# Mutating a nanobody against a beta-lactamase hydrolase-like protein

The surface this nanobody covered was mostly loops, one rich in acidic residues, one small and uncharged, and one carrying an arginine and leading into a helix. It belonged to a beta-lactamase hydrolase-like, phosphatase-like domain-containing protein from Oceanospirillales. All structures and binding effects here were computed predictions, not measurements.

Target sequence: MQIHKLSDQLSVSPQIALDDISKLSALGFKSVICNRPDKESDDQPAMQDIEQAVIAAGLIWQHQPVVSGNINDQDVEDFAQLLAKLPQPVFAFCRTGTRCSILWALSQANKMSVDDILNTTANAGYNLNDQQARLESLAK

Starting nanobody: QVQLVESGGGLVQAGGSLRLSCAASGFPSFDFDIYWYRQAPGKEREWVAAIDLISGKTEYADSVKGRFTISRDNAKNTVYLQMNSLKPEDTAVYYCYVYWYERYWGQGTQVTVSA

Backbone model:
């Protein structure tokens, strides 16, 4: 199980295994966001099974599917709203954690410098340099 | 139109190597997940490997770990599957695959590994 902290409020991860979900409560997480569409690949756990395991662990479940290669501005705003309202800390996952990391990075563009955002994601293991221009456009 | 075209298949002896290519076109940008699948005669299609084109992260099925490597050439919108130490059980049609609101499959390229 790989957990990559981006802030005090949010950690991101690759696809979590069903057997690891029960451990999230002991690690202190309160909510789970899944950014991966159901049935995106054949090796993927069924979304219904993941949801049931999260609820059984006493955690709040949210499915915000985001298509790889098309993270639009509405996706970013919706993710920011989820982070603001869900019990924290939040555990978010997709296939590699990359979509979750991009959503977080873009949501922070008006609050943090672009360099600080990219350093934070890089320190967590996500090279998002390709997002620099978009981050700069969102930062005023 | 979204299109995936595989190439590079062929006949190779056990222990040999091949490099497959997947050329992607019709997408707004080259920054999505690309998967490799394979289907042997009489068997179900199975996942082999995947790459996240933004972060560069790769994943491999246990049966190919250490032998297969994904790489990319962004200038050509192409992903490669380097297959080393090939075994007869690697014989299959290899497909590249993208999920883009729906499932898109290439036409496949045949890999045959002789004893």
């Amino acid at each position: 199980m790989q957990i990559h902290k981006l802030s005090d409020q949010l950690s991101v991860s690759p696809q979590i295994a069903l057997d690891d979900i029960s451990k999230l409560s002991a690690l202190g997480f309160k909510s789970v966001i899944c950014n991966r569409p159901d049935k995106e690949s054949d090796d993927q756990p069924a979304m219904q099974d993941i949801e049931q395991a999260v609820i059984a662990a006493g955690l709040i479940w949210q499915h915000q599917p985001v298509v790889s290669g098309n993270i639009n501005d509405q996706d970013v705003e919706d993710f920011a709203q989820l982070l603001a309202k869900l019990p924290q800390p939040v555990f978010a996952f997709c296939r590699t954690g990359t979509r979750c990391s991009i959503l977080w990075a873009l949501s922070q563009a008006n609050k943090m410098s672009v360099d600080d955002i990219l350093n934070t994601t890089a320190n967590a293991g996500y090279n998002l340099n390709d997002q620099q221009a978009r981050l700069e456009s969102l930062a005023k | 139109q979204v299109q995936l075209v595989e190439s590079g298949g062929g006949l190779v002896q056990a222990g040999g190597s091949l490099r497959l290519s997947c050329a992607a076109s019709g997408f707004p940008s080259f920054d999505f997940d690309i998967y490799w699948y394979r289907q042997a005669p009489g068997k179900e299609r199975e996942w082999v490997a995947a790459i996240d084109l933004i972060s560069g992260k790769t994943e491999y099925a246990d049966s190919v770990k250490g032998r297969f490597t994904i790489s990319r050439d962004n200038a050509k919108n192409t992903v490669y599957l380097q297959m080393n130490s090939l075994k007869p059980e690697d014989t299959a049609v290899y497909y590249c695959y993208v999920y883009w609101y729906e499932r898109y499959w290439g036409q496949g390229t045949q890999v045959t590994v002789s004893a």

Residues are numbered sequentially along each chain, not by an antibody scheme. A script chose the nanobody mutations, and each mutant was compared with the parent sequence, the best design up to that point.

Mutant 1. Asp33Val/Tyr99Arg changed CDR1 and CDR3. Asp33 had hydrogen-bonded to target Ser68 and formed salt bridges with Arg95 and Arg99, despite lying near the like-charged Glu40. Tyr99 had rested against target Pro37 and Glu40. Predicted target engagement fell sharply, and no reliable binding pose emerged. Valine cannot replace aspartate's charge pairing, a plausible cause, though the arginine may also have contributed.

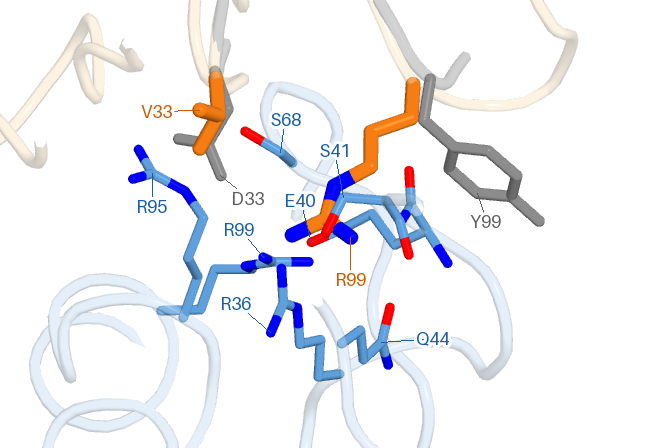
Asp33Val/Tyr99Arg overlaid on the parent pose near target Glu40, Ser68, Arg95 and Arg99, with old side chains gray, new ones orange and target residues blue. Throughout, dashed lines are the polar contacts of just the one model drawn; some don't hold up in repeat predictions, and the text doesn't count them.

Mutant 2. Lys57Ile replaced a CDR2 lysine that lay against target Thr96 and Tyr126 and hydrogen-bonded to the Gly125 backbone. In the model, it greatly enhanced binding and became the parent sequence. Isoleucine gave up the hydrogen bond but kept the packing. A nonpolar side chain probably suited the threonine methyl and tyrosine ring better, with no charge to strip of water.

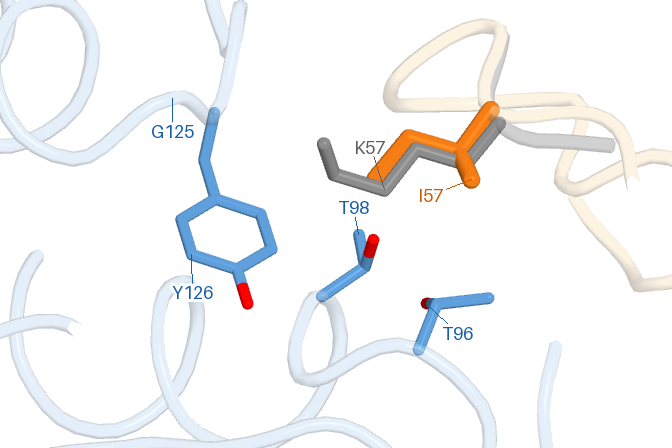
Lys57Ile beside target Thr96, Gly125 and Tyr126.

Mutant 3. Phe32Trp/Tyr35His/Tyr97Leu/Tyr99Ile exchanged four aromatics. Phe32 had touched target Ser68, while Tyr35 had hydrogen-bonded to Glu40 and contacted Ser41 and Arg95. Tyr97 had bonded to the target's Glu40 backbone, and Tyr99 had covered Pro37 and Glu40. The short version was likely much worse binding. The model could not place the nanobody confidently, perhaps because the tyrosine hydroxyls and rings holding the acidic loop were gone.

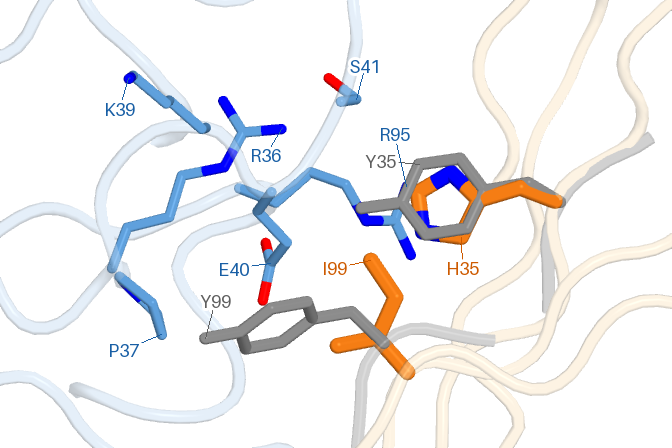
Tyr99Ile and Tyr35His near target Pro37, Glu40, Ser41 and Arg95.

Mutant 4. Ser29Gly/Glu59Ile altered a CDR1 serine that grazed target Gly69 and a CDR2 glutamate paired with target Arg95. The pair was predicted to disfavor binding strongly. Gly29 made no lasting contact, and Ile59 only brushed target Arg95 and Thr96. The lost salt bridge was the likelier explanation, although glycine could also have loosened CDR1.

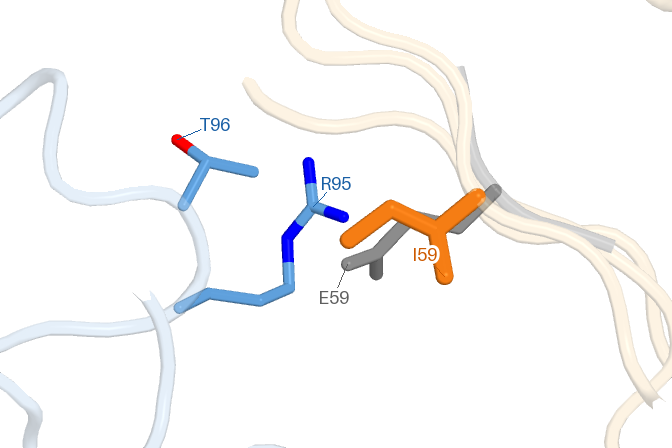
Glu59Ile beside target Arg95 and Thr96.

Mutant 5. Phe32Tyr/Tyr35His/Asp52Tyr/Trp100Leu touched all three CDRs. Phe32 had contacted target Ser68, Tyr35 had bonded to Glu40, Asp52 had bonded to Thr96 and Thr98, and Trp100 had leaned on Val67. This binder fell far short of the parent sequence in predicted binding and had no dependable pose. A bulky ring may have disrupted the aspartate's hydrogen-bonding site, but no single mutation could be blamed.

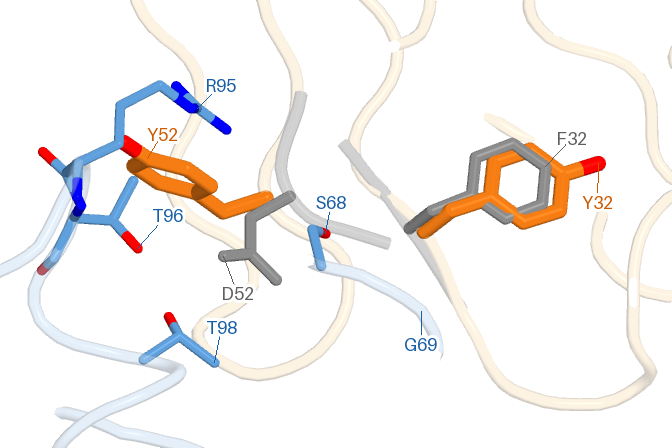
Asp52Tyr and Phe32Tyr overlaid on the parent pose near target Ser68, Thr96 and Thr98.

Mutant 6. Tyr99Ile/Arg103Glu changed two CDR3 residues. Tyr99 had sat on target Pro37 and Glu40, and Arg103 had bonded to the Lys39 backbone and paired with Asp42. The modeled complex appeared far less stable, with no trustworthy arrangement. Putting a negative charge beside an acidic loop probably turned attraction into repulsion, and losing the ring may have added to the cost.

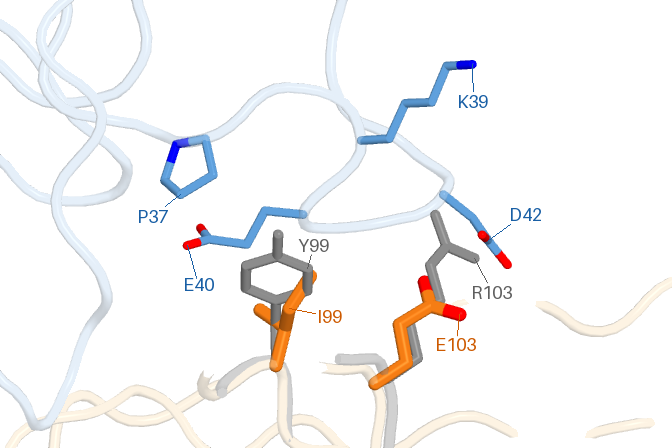
Tyr99Ile/Arg103Glu overlaid on the parent pose near target Pro37, Lys39, Glu40 and Asp42.

Mutant 7. Ile54Val shortened a CDR2 side chain resting on Thr98 and Ile102 in the target helix. Predicted engagement was comparable, so the parent sequence stayed. Valine reached the same residues, suggesting that isoleucine's extra carbon added little.

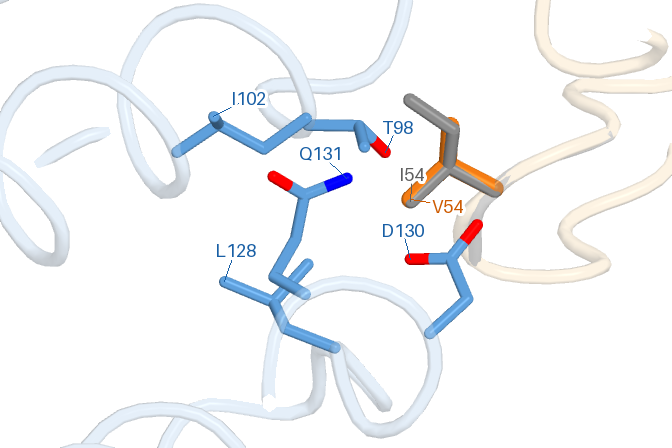
Ile54Val against target Thr98 and Ile102.

Mutant 8. Phe32Val/Trp100Tyr reduced two large aromatics, which had contacted target Ser68 and Val67, respectively. The modeled effect was enhanced binding, and both mutations were carried forward. Val32 only skimmed target Ser68 and Gly69, while Tyr100 lay across Val67, Gly69 and Asn70. The nanobody's Tyr101 stopped packing against Asn70. The smaller ring may have fitted this loop better, though neither mutation was tested alone.

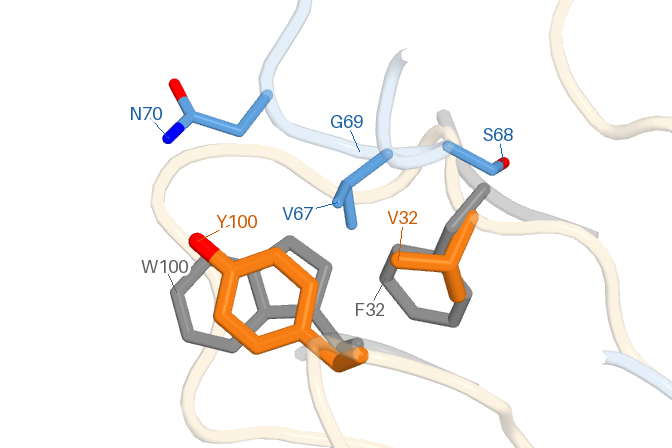
Phe32Val/Trp100Tyr along target Val67, Ser68, Gly69 and Asn70.

Mutant 9. Leu53Gly/Ile54Val/Ser55Thr/Tyr101Gly mainly reworked CDR2. Leu53 had grazed target Asp130, Ile54 had sat on Thr98 and Ile102, and Ser55 had bonded to Thr98. Tyr101 had touched target Val67 and bonded to Asn70. The forecast was better binding, and all four mutations joined the parent sequence. The glycines made little or no contact, Val54 kept its partners, and Thr55 kept its bond while also reaching target Tyr126. The nanobody's Asp52 gained a salt bridge to target Arg95, while its Asp33 lost both the bridge to Arg99 and the unfavorable closeness to Glu40. A subtle repositioning may thus have mattered more than any one side chain.

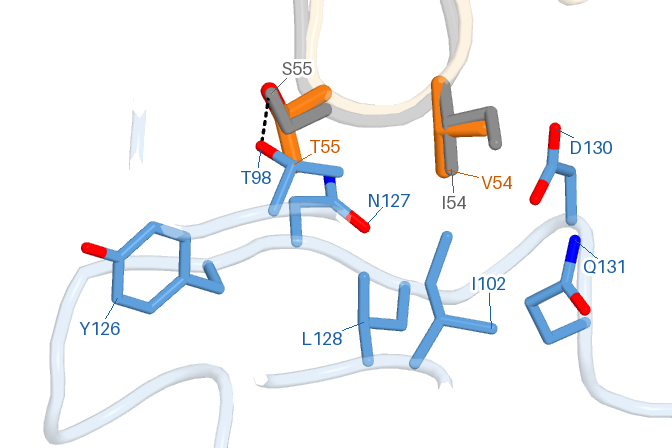
Ile54Val and Ser55Thr near target Thr98, Ile102 and Tyr126.

Mutant 10. Asp52Val replaced the CDR2 aspartate that now paired with target Arg95 and hydrogen-bonded to Thr96 and Thr98. Taken on its own, it was predicted to disfavor binding heavily. No convincing pose remained. Valine is similar in size but offers neither charge nor hydrogen-bond acceptors, so this site apparently depended on polar chemistry.

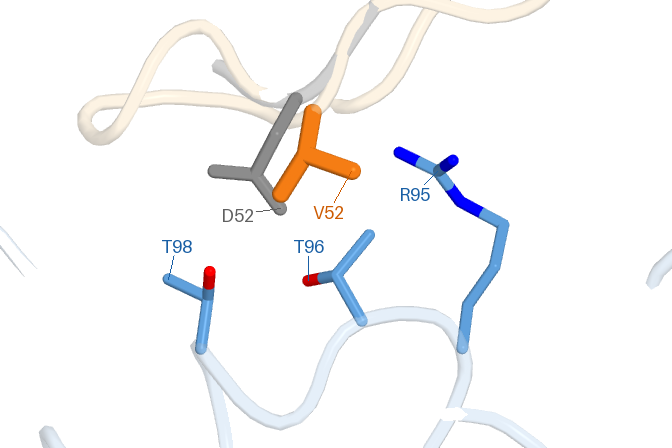
Asp52Val overlaid on the parent pose beside target Arg95, Thr96 and Thr98.

Mutant 11. Thr55Ala trimmed a CDR2 residue that bonded to target Thr98 and touched Tyr126. This binder roughly matched the parent sequence in predicted binding and was not adopted. Alanine kept only the packing on Thr98, while the nanobody's Asp52 picked up contact with target Thr96, and its Val54 with Leu128. The hydroxyl seemed dispensable, perhaps because the neighbors compensated.

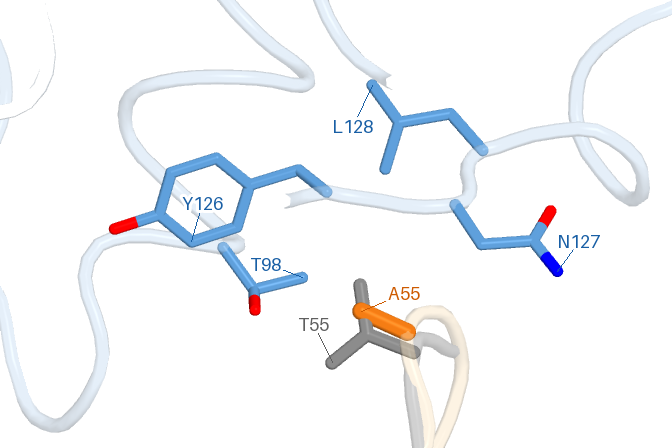
Thr55Ala near target Thr98, Tyr126 and Leu128.

Mutant 12. Val54Phe/Thr55Ser changed neighbors that both contacted target Thr98, with Val54 also on Ile102 and Thr55 on Tyr126. Carrying them, the predicted complex appeared less stable. Phe54 left Thr98 to lie against target Ile102 and Gln131. Ser55 kept its hydrogen bond but lost Tyr126, and the nanobody's Asp33 regained its bridge to target Arg99. Since even alanine had been tolerated at position 55, the oversized ring was the stronger suspect.

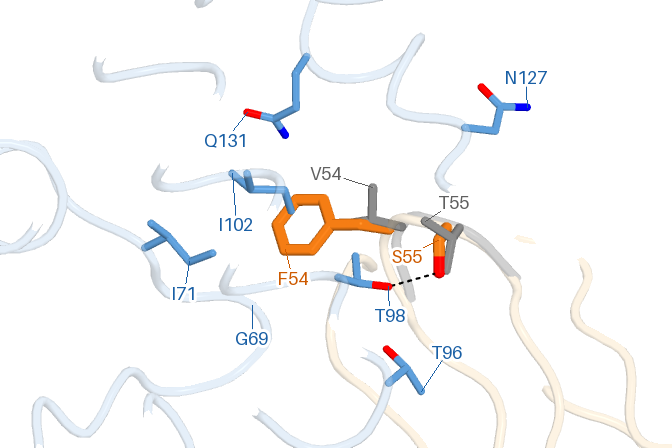
Val54Phe/Thr55Ser near target Thr98, Ile102 and Gln131.

Mutant 13. Asp52Glu/Tyr100His lengthened the acid that held target Arg95, Thr96 and Thr98, and swapped the ring covering Val67, Gly69 and Asn70. Computed engagement was greatly reduced. Glu52 preserved the polar contacts, but His100 touched only Val67. Elsewhere, the nanobody's Asp33 lost its backbone bond to target Ser68, Tyr35 came off Ser41, and framework Trp47 came off Asp43. The longer acid may have nudged the binder outward, or histidine may have covered too little of the loop.

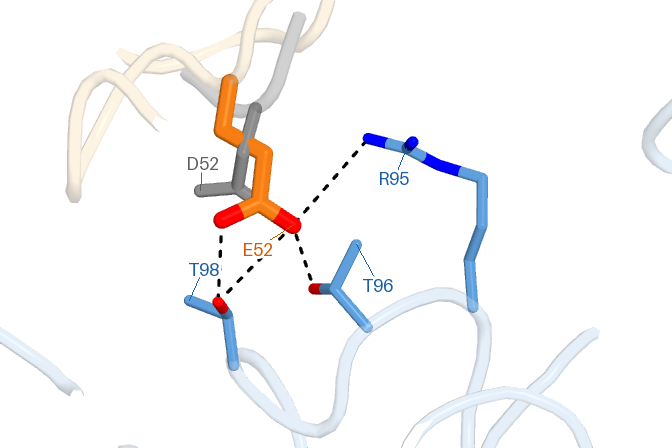
Asp52Glu beside target Arg95, Thr96 and Thr98.

Mutant 14. Ile57Leu/Tyr99Gly/Tyr100Leu/Gly101Pro mostly remodeled CDR3. Ile57 had lain on target Thr96 and Tyr126, Tyr99 on Pro37 and Glu40, and Tyr100 on Val67, Gly69 and Asn70, while Gly101 had grazed Val67. In the model, binding was severely impaired. Leu57 kept its contacts and Pro101 still grazed Val67, but Gly99 held nothing steadily and Leu100 moved to target Pro37. The nanobody's Arg45 and Arg103 lost their bridges to target Asp42, and its Tyr97 lost the bond to Glu40. Removing both rings and adding a proline probably reshaped CDR3.

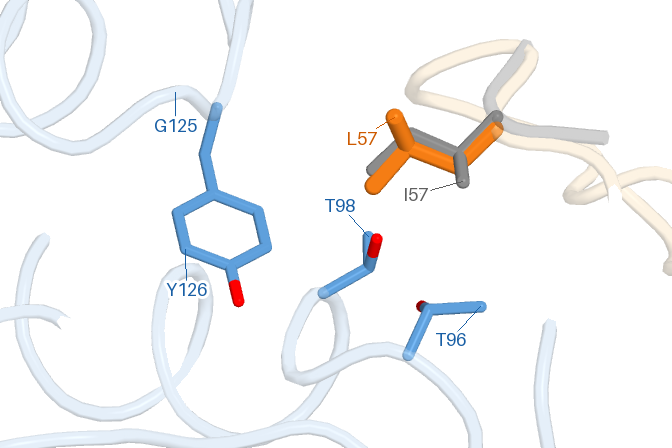
Ile57Leu near target Thr96 and Tyr126.

Mutant 15. Asp31Asn neutralized a CDR1 residue that only brushed target Ser68 and Gly69. Predicted binding was essentially unchanged, and the parent sequence was retained. Asn31 stayed peripheral, adding a faint contact with target Asp130, so charge seemed to matter little here.

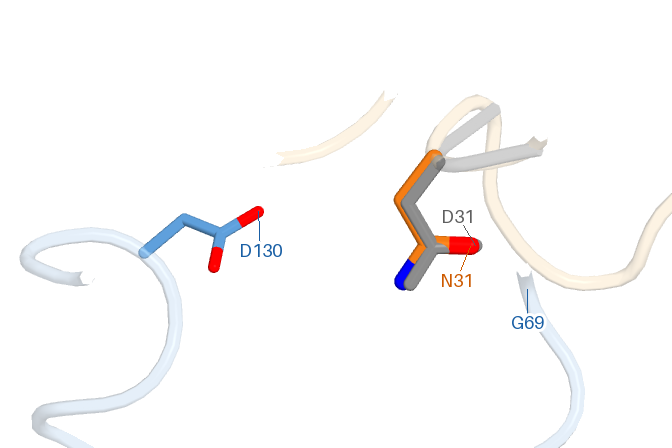
Asp31Asn near target Gly69 and Asp130.

The best design was mutant 9, carrying Phe32Val/Leu53Gly/Ile54Val/Ser55Thr/Lys57Ile/Trp100Tyr/Tyr101Gly. It was predicted to bind far better than the starting nanobody, with a confidently modeled interface.

Final nanobody: QVQLVESGGGLVQAGGSLRLSCAASGFPSFDVDIYWYRQAPGKEREWVAAIDGVTGITEYADSVKGRFTISRDNAKNTVYLQMNSLKPEDTAVYYCYVYYGERYWGQGTQVTVSA

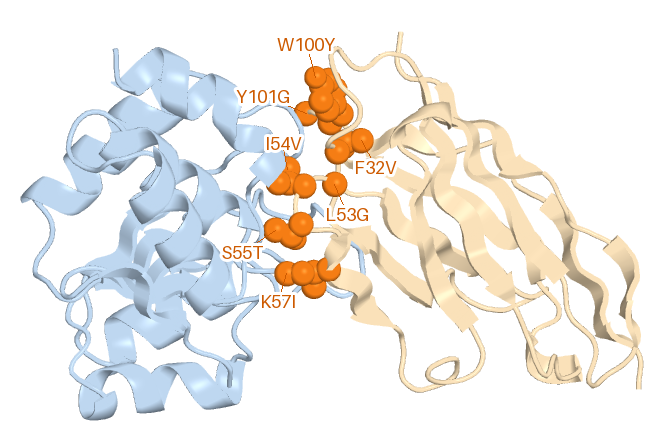
The final complex, with the target pale blue, the nanobody pale orange and side chains that differ from the start as orange spheres.

The predictions favored acidic binder residues around target Arg95, namely Asp33, Glu59 and Asp52, which also bonded to Thr96 and Thr98. Only position 52 was tested alone. Along the target's acidic loop, the favored designs kept binder tyrosines 35, 37, 97 and 99, with Arg45 and Arg103 facing target Asp42.

The clearest predicted gain came from nonpolar isoleucine at binder position 57, against target Thr96 and Tyr126. Valine or isoleucine suited position 54 against the helix, and the best design laid Tyr100 over the target's Val67 to Asn70 loop. Binder positions 31 and 55 tolerated modest changes. The predictions argued against removing the acids near Arg95 and, less certainly because those mutations came in groups, against an acid at 103, a bulky ring at 54, or giving up the tyrosines at 35, 97, 99 and 100.